Mutating an antibody Fv against an alphaproteobacterial DUF3489 protein

The starting design was an antibody Fv modelled against a DUF3489 domain-containing protein from Alphaproteobacteria. Its heavy (HC) and light (LC) chains are each numbered sequentially.

Target sequence: MSRLHLSEPETKSKMVTKQQTLIDMLKRQQGATLDEIVEATGWQKHTARGAMSGALKKRLGHLISSEKEERGRVYRIEEA

Starting design: VH: EVQLQESGAELMKPGASVKISCKATGYTFTGYFIEWIKQRPGHSLEWIGEIFPHTGRTYYNEKVKGKVTFTADASSNTAYMQLSSLTSEDSAVYYCARKNSAIDYWGQGTTLTVSS VL: DIELTQSPATLSVTPGDSVSLSCRASQSVSVFLHWYQQKSHESPRLLIKYANKLESGIPSRFSGSGSGTDFTLSINSVETEDFGVYFCQQSGSSLATFGGGTKLDIK

The HC gathered around a target loop: HC F33 lay against R71, HC F52 against E70 and R71, and HC T55, R57 and Y59 met E70. The LC covered a helical patch, with LC S30 on target D24, LC F32 on D24, M25 and R28, and LC Y50 on E39 and A40. Target E39 also formed a salt bridge with LC K49 and a hydrogen bond with HC S101.

All structures and binding effects here are model predictions, not experimental findings. Each design was built on and compared with the template, meaning the best design up to that point.

HC F52->D replaced the CDR-H2 ring that rested on target E70 and R71. The modelled interface deteriorated, and no reliable pose emerged. Aspartate probably gave up too much packing surface while bringing a negative charge close to E70.

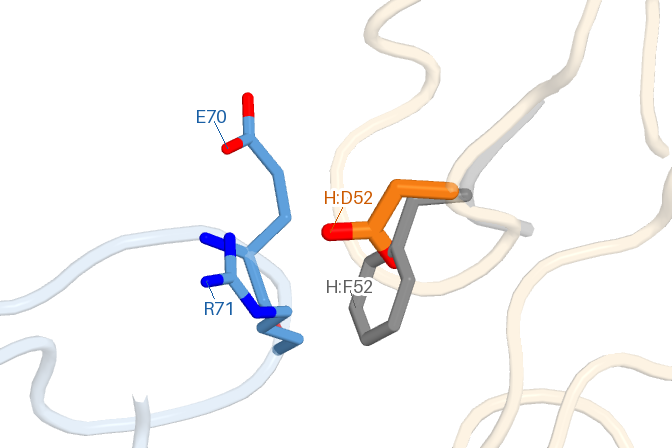
HC F52->D overlaid on the template pose near target E70 and R71, with the old side chain gray, the new one orange and target residues blue. Throughout, dashed lines are the polar contacts of just the one model drawn; the text follows the consensus of the predictions, so the two can differ.

LC V31->L lengthened a CDR-L1 side chain that touched target V16. This was predicted to be damaging. The complex could not be placed with confidence, perhaps because leucine's longer reach did not fit where the compact valine had sat.

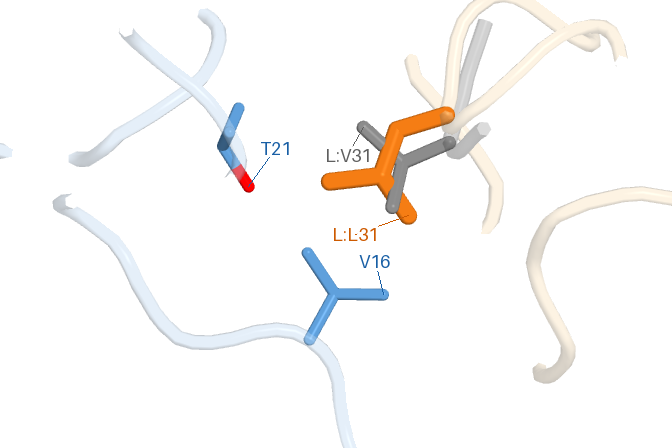
LC V31->L overlaid on the template pose near target V16 and T21.

HC F52->L exchanged the ring on target E70 and R71 for an aliphatic group. It scored below the template, with an uncertain pose. Since leucine is uncharged and hydrophobic, the flat aromatic face itself seemed to matter, plausibly as a surface for those long target side chains to lie on.

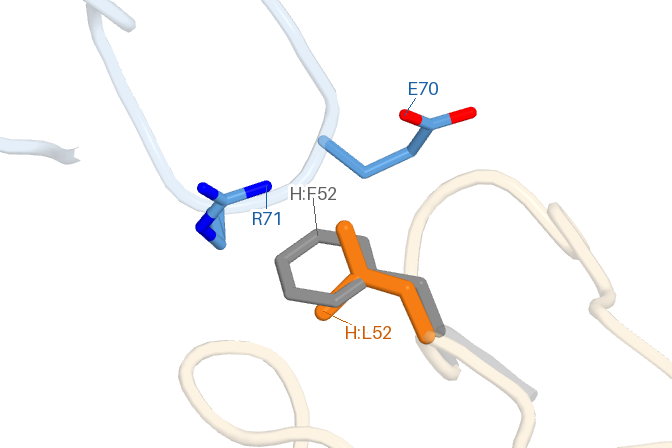
HC F52->L overlaid on the template pose near target E70 and R71.

LC Y50->T shortened the CDR-L2 residue covering target E39 and A40. The result was a predicted loss, without a dependable binding geometry. Threonine was probably too short to reach the helix as tyrosine had.

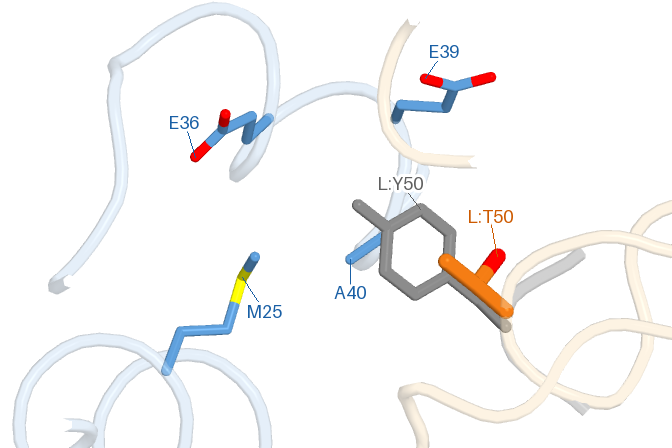
LC Y50->T overlaid on the template pose near target M25, E36, E39 and A40.

LC V31->T kept the shape of the valine beside target V16 but exchanged a methyl for a hydroxyl. It was expected to reduce affinity, and the pose was unresolved. Together with the leucine result, this suggested that the position preferred a side chain both small and nonpolar.

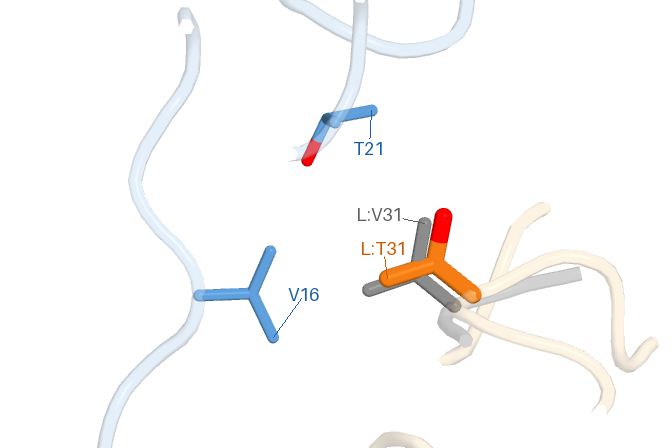
LC V31->T overlaid on the template pose near target V16 and T21.

HC H54->S altered a CDR-H2 residue with no persistent target contact. The modelled interface improved, and this design became the template. Serine made no lasting contact either, so the contacts did not explain the gain; an effect on the loop carrying HC F52 was one possibility.

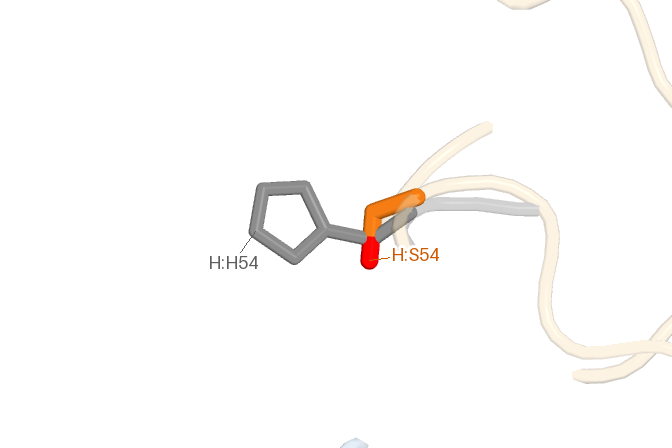
HC H54->S, with the earlier binder overlaid on the new pose and no target residue close enough to draw.

HC F52->D was then made in the serine-bearing template, again removing the ring from target E70 and R71. It scored far below that template and gave no trustworthy pose. The nearby serine had apparently not eased the need for an aromatic side chain.

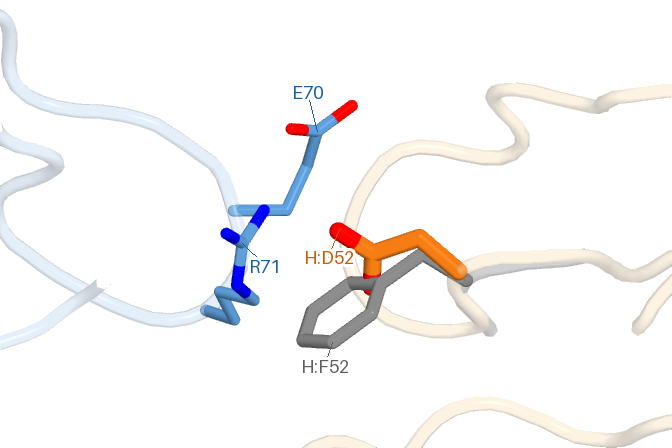
HC F52->D overlaid on the template pose beside target E70 and R71.

HC F33->Y added a hydroxyl to a CDR-H1 ring that only grazed target R71 in this template. It was predicted to be advantageous and was carried forward. The tyrosine packed against R71 and hydrogen-bonded to E70, probably helping because it kept the ring while offering a donor to the carboxylate.

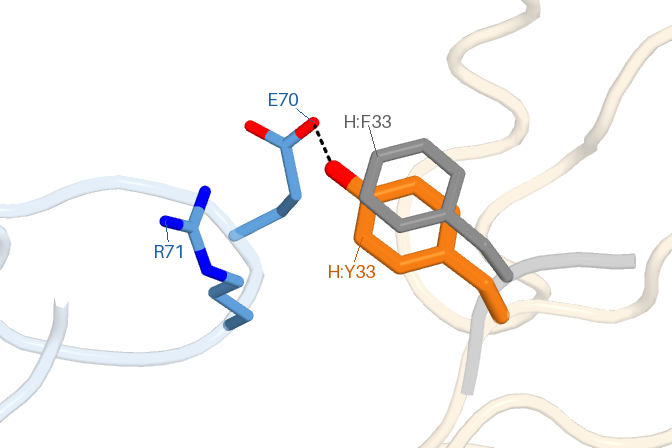
HC F33->Y beside target E70 and R71.

LC S30->T added a methyl to the CDR-L1 serine that sat against target D24 and hydrogen-bonded to it. A large predicted loss followed, with no well-defined pose. Threonine retains a hydroxyl, so its branch may have crowded the helix or turned that hydroxyl away from D24.

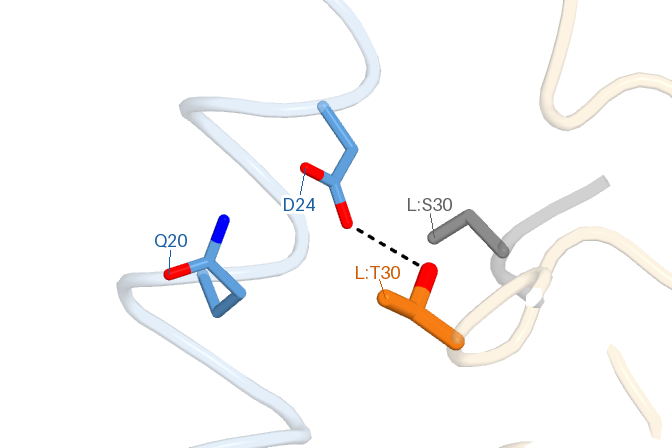
LC S30->T near target Q20 and D24.

LC V29->I enlarged a CDR-L1 residue that had no regular contact with the target. It was predicted to be tolerated, scoring about level with the template, and was not kept. Isoleucine also stayed clear of the target, consistent with a conservative change outside the interface.

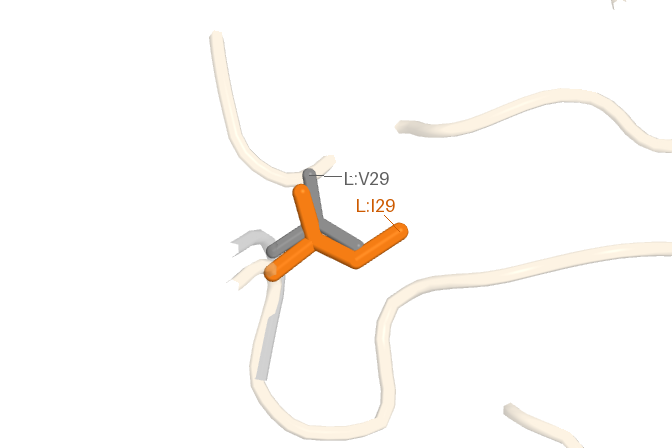
LC V29->I, with no target residue close enough to draw.

HC S101->F/LC S30->T combined mutations at a CDR-H3 serine that was now just brushing target E36 and E39, and at the serine bonded to target D24. The modelled interface deteriorated sharply, leaving the pose in doubt. LC S30->T had been severely damaging alone, so this design revealed little about the phenylalanine.

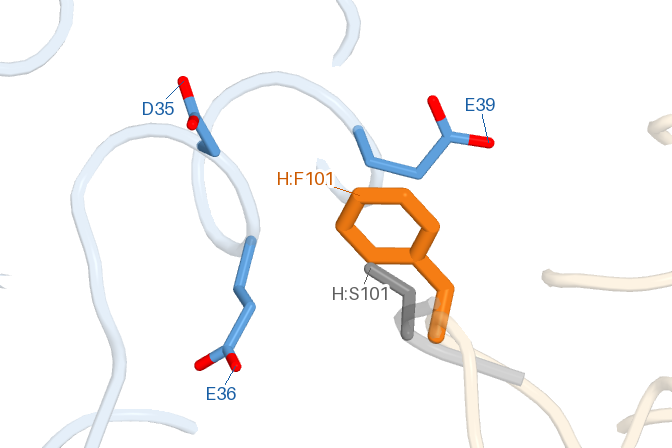
HC S101->F near target D35, E36 and E39.

HC G31->S gave a side chain to a CDR-H1 glycine that made no sustained target contact. Predicted binding was essentially unchanged, and the template stayed as it was. The serine found no partner, so it presumably had little to contribute.

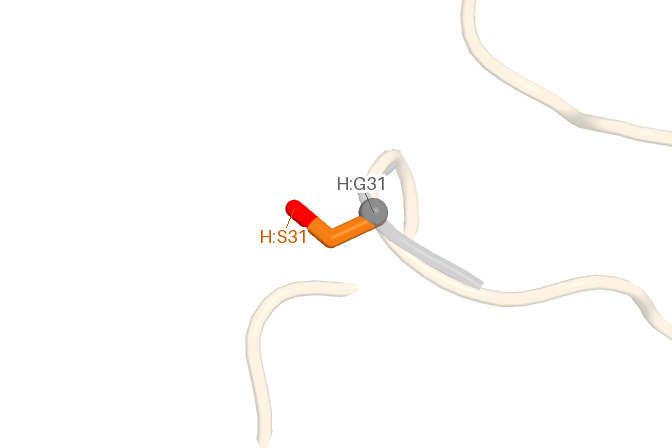
HC G31->S, with no target residue near enough to show.

HC S101->L put a branched hydrophobic group in place of the serine at the edge of target E36 and E39. This was expected to reduce affinity greatly, and no convincing pose was found. In this template, leucine may have fitted poorly against the acidic helix surface, though the old serine's faint contacts did not explain so large a loss.

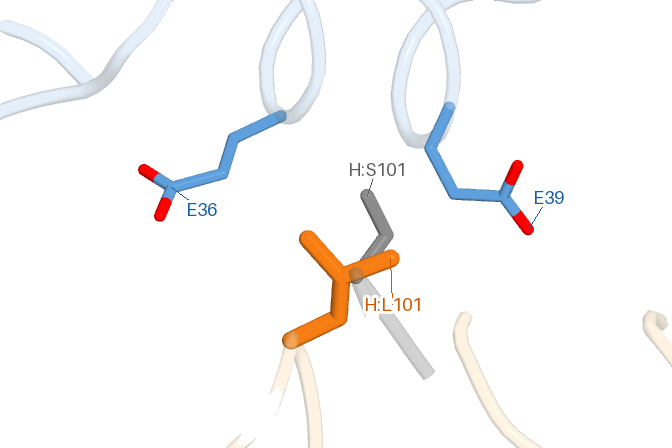
HC S101->L near target E36 and E39.

HC R57->H/LC F32->Y changed an arginine by then only lightly touching target E70, and the ring lying across target D24, M25 and R28. The design scored far below the template and lacked a credible pose. Losing positive charge near an acidic loop or forcing a hydroxyl into a packed site could each have hurt, but neither mutation was tested alone.

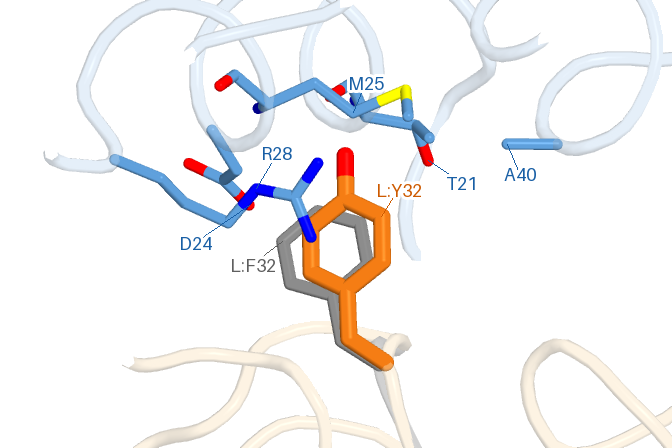
LC F32->Y overlaid on the template pose near target T21, D24, M25, R28 and A40.

LC F32->L/LC G92->A changed the same ring on target D24, M25 and R28, along with a CDR-L3 glycine that skimmed target R28 and Q30. The pair brought a predicted gain and became the template. The pose shifted, with LC L32 settling on target T21 and M25 and LC A92 lightly touching D24 and R28.

Elsewhere, HC T30 gained a hydrogen bond to target E70, HC E50 one to Q30, and HC R57 a salt bridge with E67. LC S30 lost its packing on target D24, LC V31 left V16, and the LC S91 backbone lost its bond to Q30. The smaller leucine or the less flexible alanine may have let the Fv reseat, but neither could be credited separately.

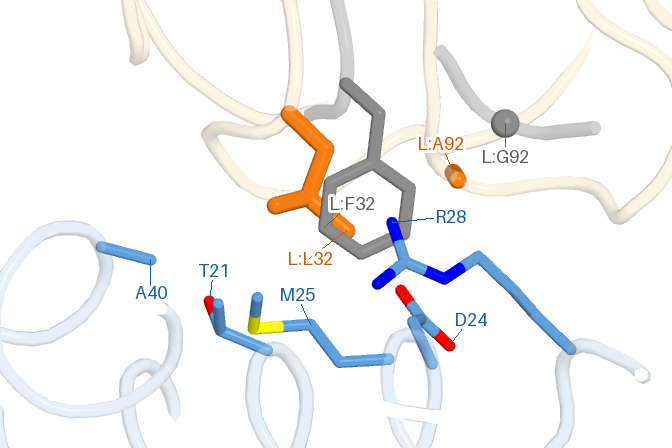
LC F32->L/LC G92->A near target T21, D24, M25, R28 and A40.

LC A96->P changed a CDR-L3 residue without a stable target contact. It was predicted to be damaging. Proline did not engage the target either, so any explanation was indirect: its constrained backbone may have disturbed the loop facing target R28 to Q30.

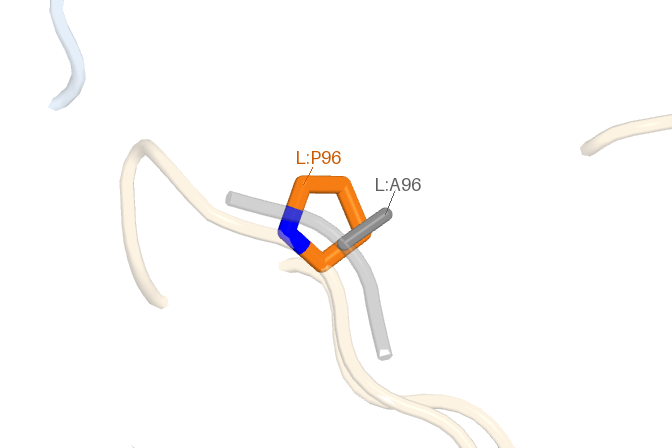
LC A96->P, with no target residue close enough to draw.

HC Y33->F/LC A92->G restored the starting residues in place of the tyrosine on target R71 and the alanine at the margin of D24 and R28. The modelled interface deteriorated. Phenylalanine still lay on R71 and glycine still grazed D24 and R28, so the contacts gave no clear cause. The loss agreed with the earlier preference for tyrosine, but the alanine might also have mattered.

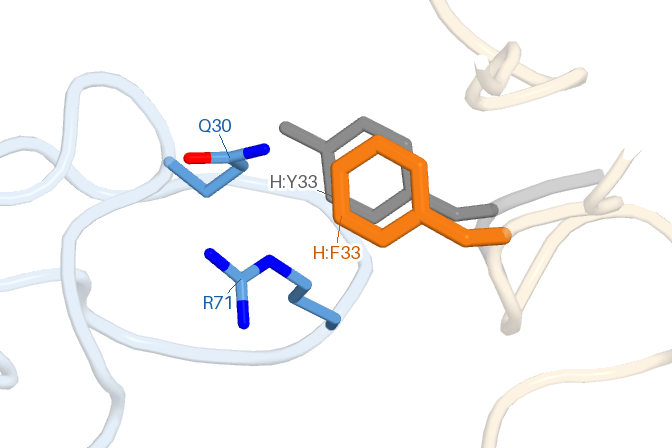
HC Y33->F near target Q30 and R71.

HC S101->F, on its own, replaced a serine that hydrogen-bonded to target E39 in the shifted pose. It was predicted to be tolerated, with no clear gain, and was not adopted. The ring spread over target D35, E36 and E39, perhaps trading the hydrogen bond for packing of similar worth. Bulk was therefore acceptable here, although the different template prevented a direct comparison with leucine.

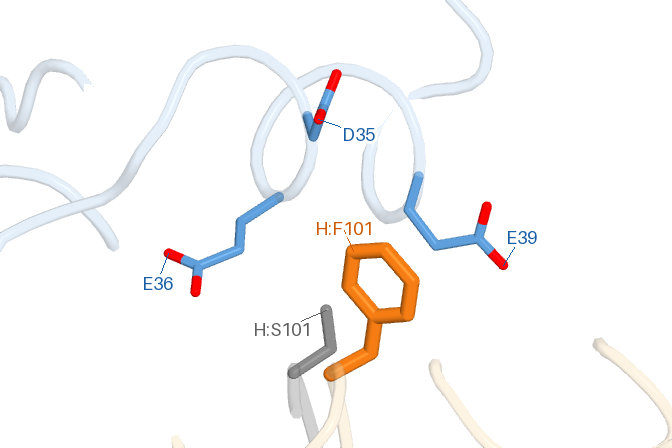
HC S101->F beside target D35, E36 and E39.

The best design overall carried HC F33->Y/HC H54->S/LC F32->L/LC G92->A. It scored far above the starting design, and its interface was predicted with confidence.

Final design: VH: EVQLQESGAELMKPGASVKISCKATGYTFTGYYIEWIKQRPGHSLEWIGEIFPSTGRTYYNEKVKGKVTFTADASSNTAYMQLSSLTSEDSAVYYCARKNSAIDYWGQGTTLTVSS VL: DIELTQSPATLSVTPGDSVSLSCRASQSVSVLLHWYQQKSHESPRLLIKYANKLESGIPSRFSGSGSGTDFTLSINSVETEDFGVYFCQQSASSLATFGGGTKLDIK

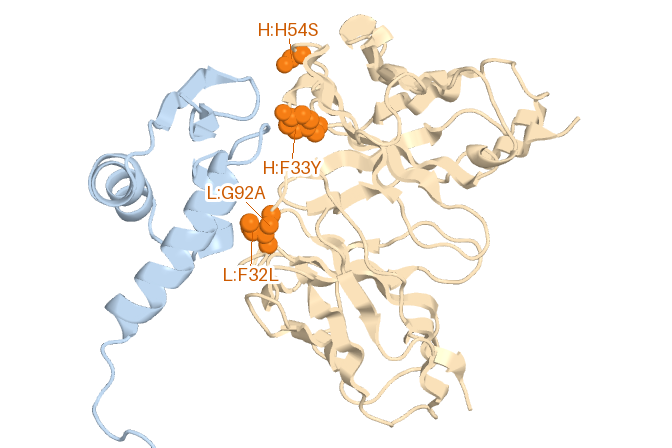
The whole final complex, with the target pale blue, the binder pale orange and side chains that differ from the start as orange spheres.

At the target's E70 and R71 loop, the predictions favored aromatic packing: phenylalanine at HC 52, where aspartate and leucine both lost ground, and tyrosine at HC 33. The tyrosine's bond to E70 did not persist in the final pose, where HC T30 supplied one and HC S54 also lay against E70. HC R57 paired with target E67 and E69, though it sat near the like-charged R76. Target R28 to Q30 took hydrogen bonds from HC E50, HC Y59, LC S91 and LC S94.

On the helices, the predictions favored an unbranched serine at LC 30 for target D24, and leucine at LC 32 against T21 and M25, supported only in combination with LC A92. Valine was preferred at LC 31 while it touched target V16. Target E39 and A40 called for a large ring at LC 50, with LC K49 supplying a salt bridge to E39, LC K53 packing alongside, and either serine or phenylalanine at HC 101 in the final pose.

The predictions argued against stripping the rings from HC 52 or LC 50, against threonine at LC 30 and proline at LC 96, and, in the earlier pose, against leucine at HC 101, leucine or threonine at LC 31, and HC R57->H combined with LC F32->Y.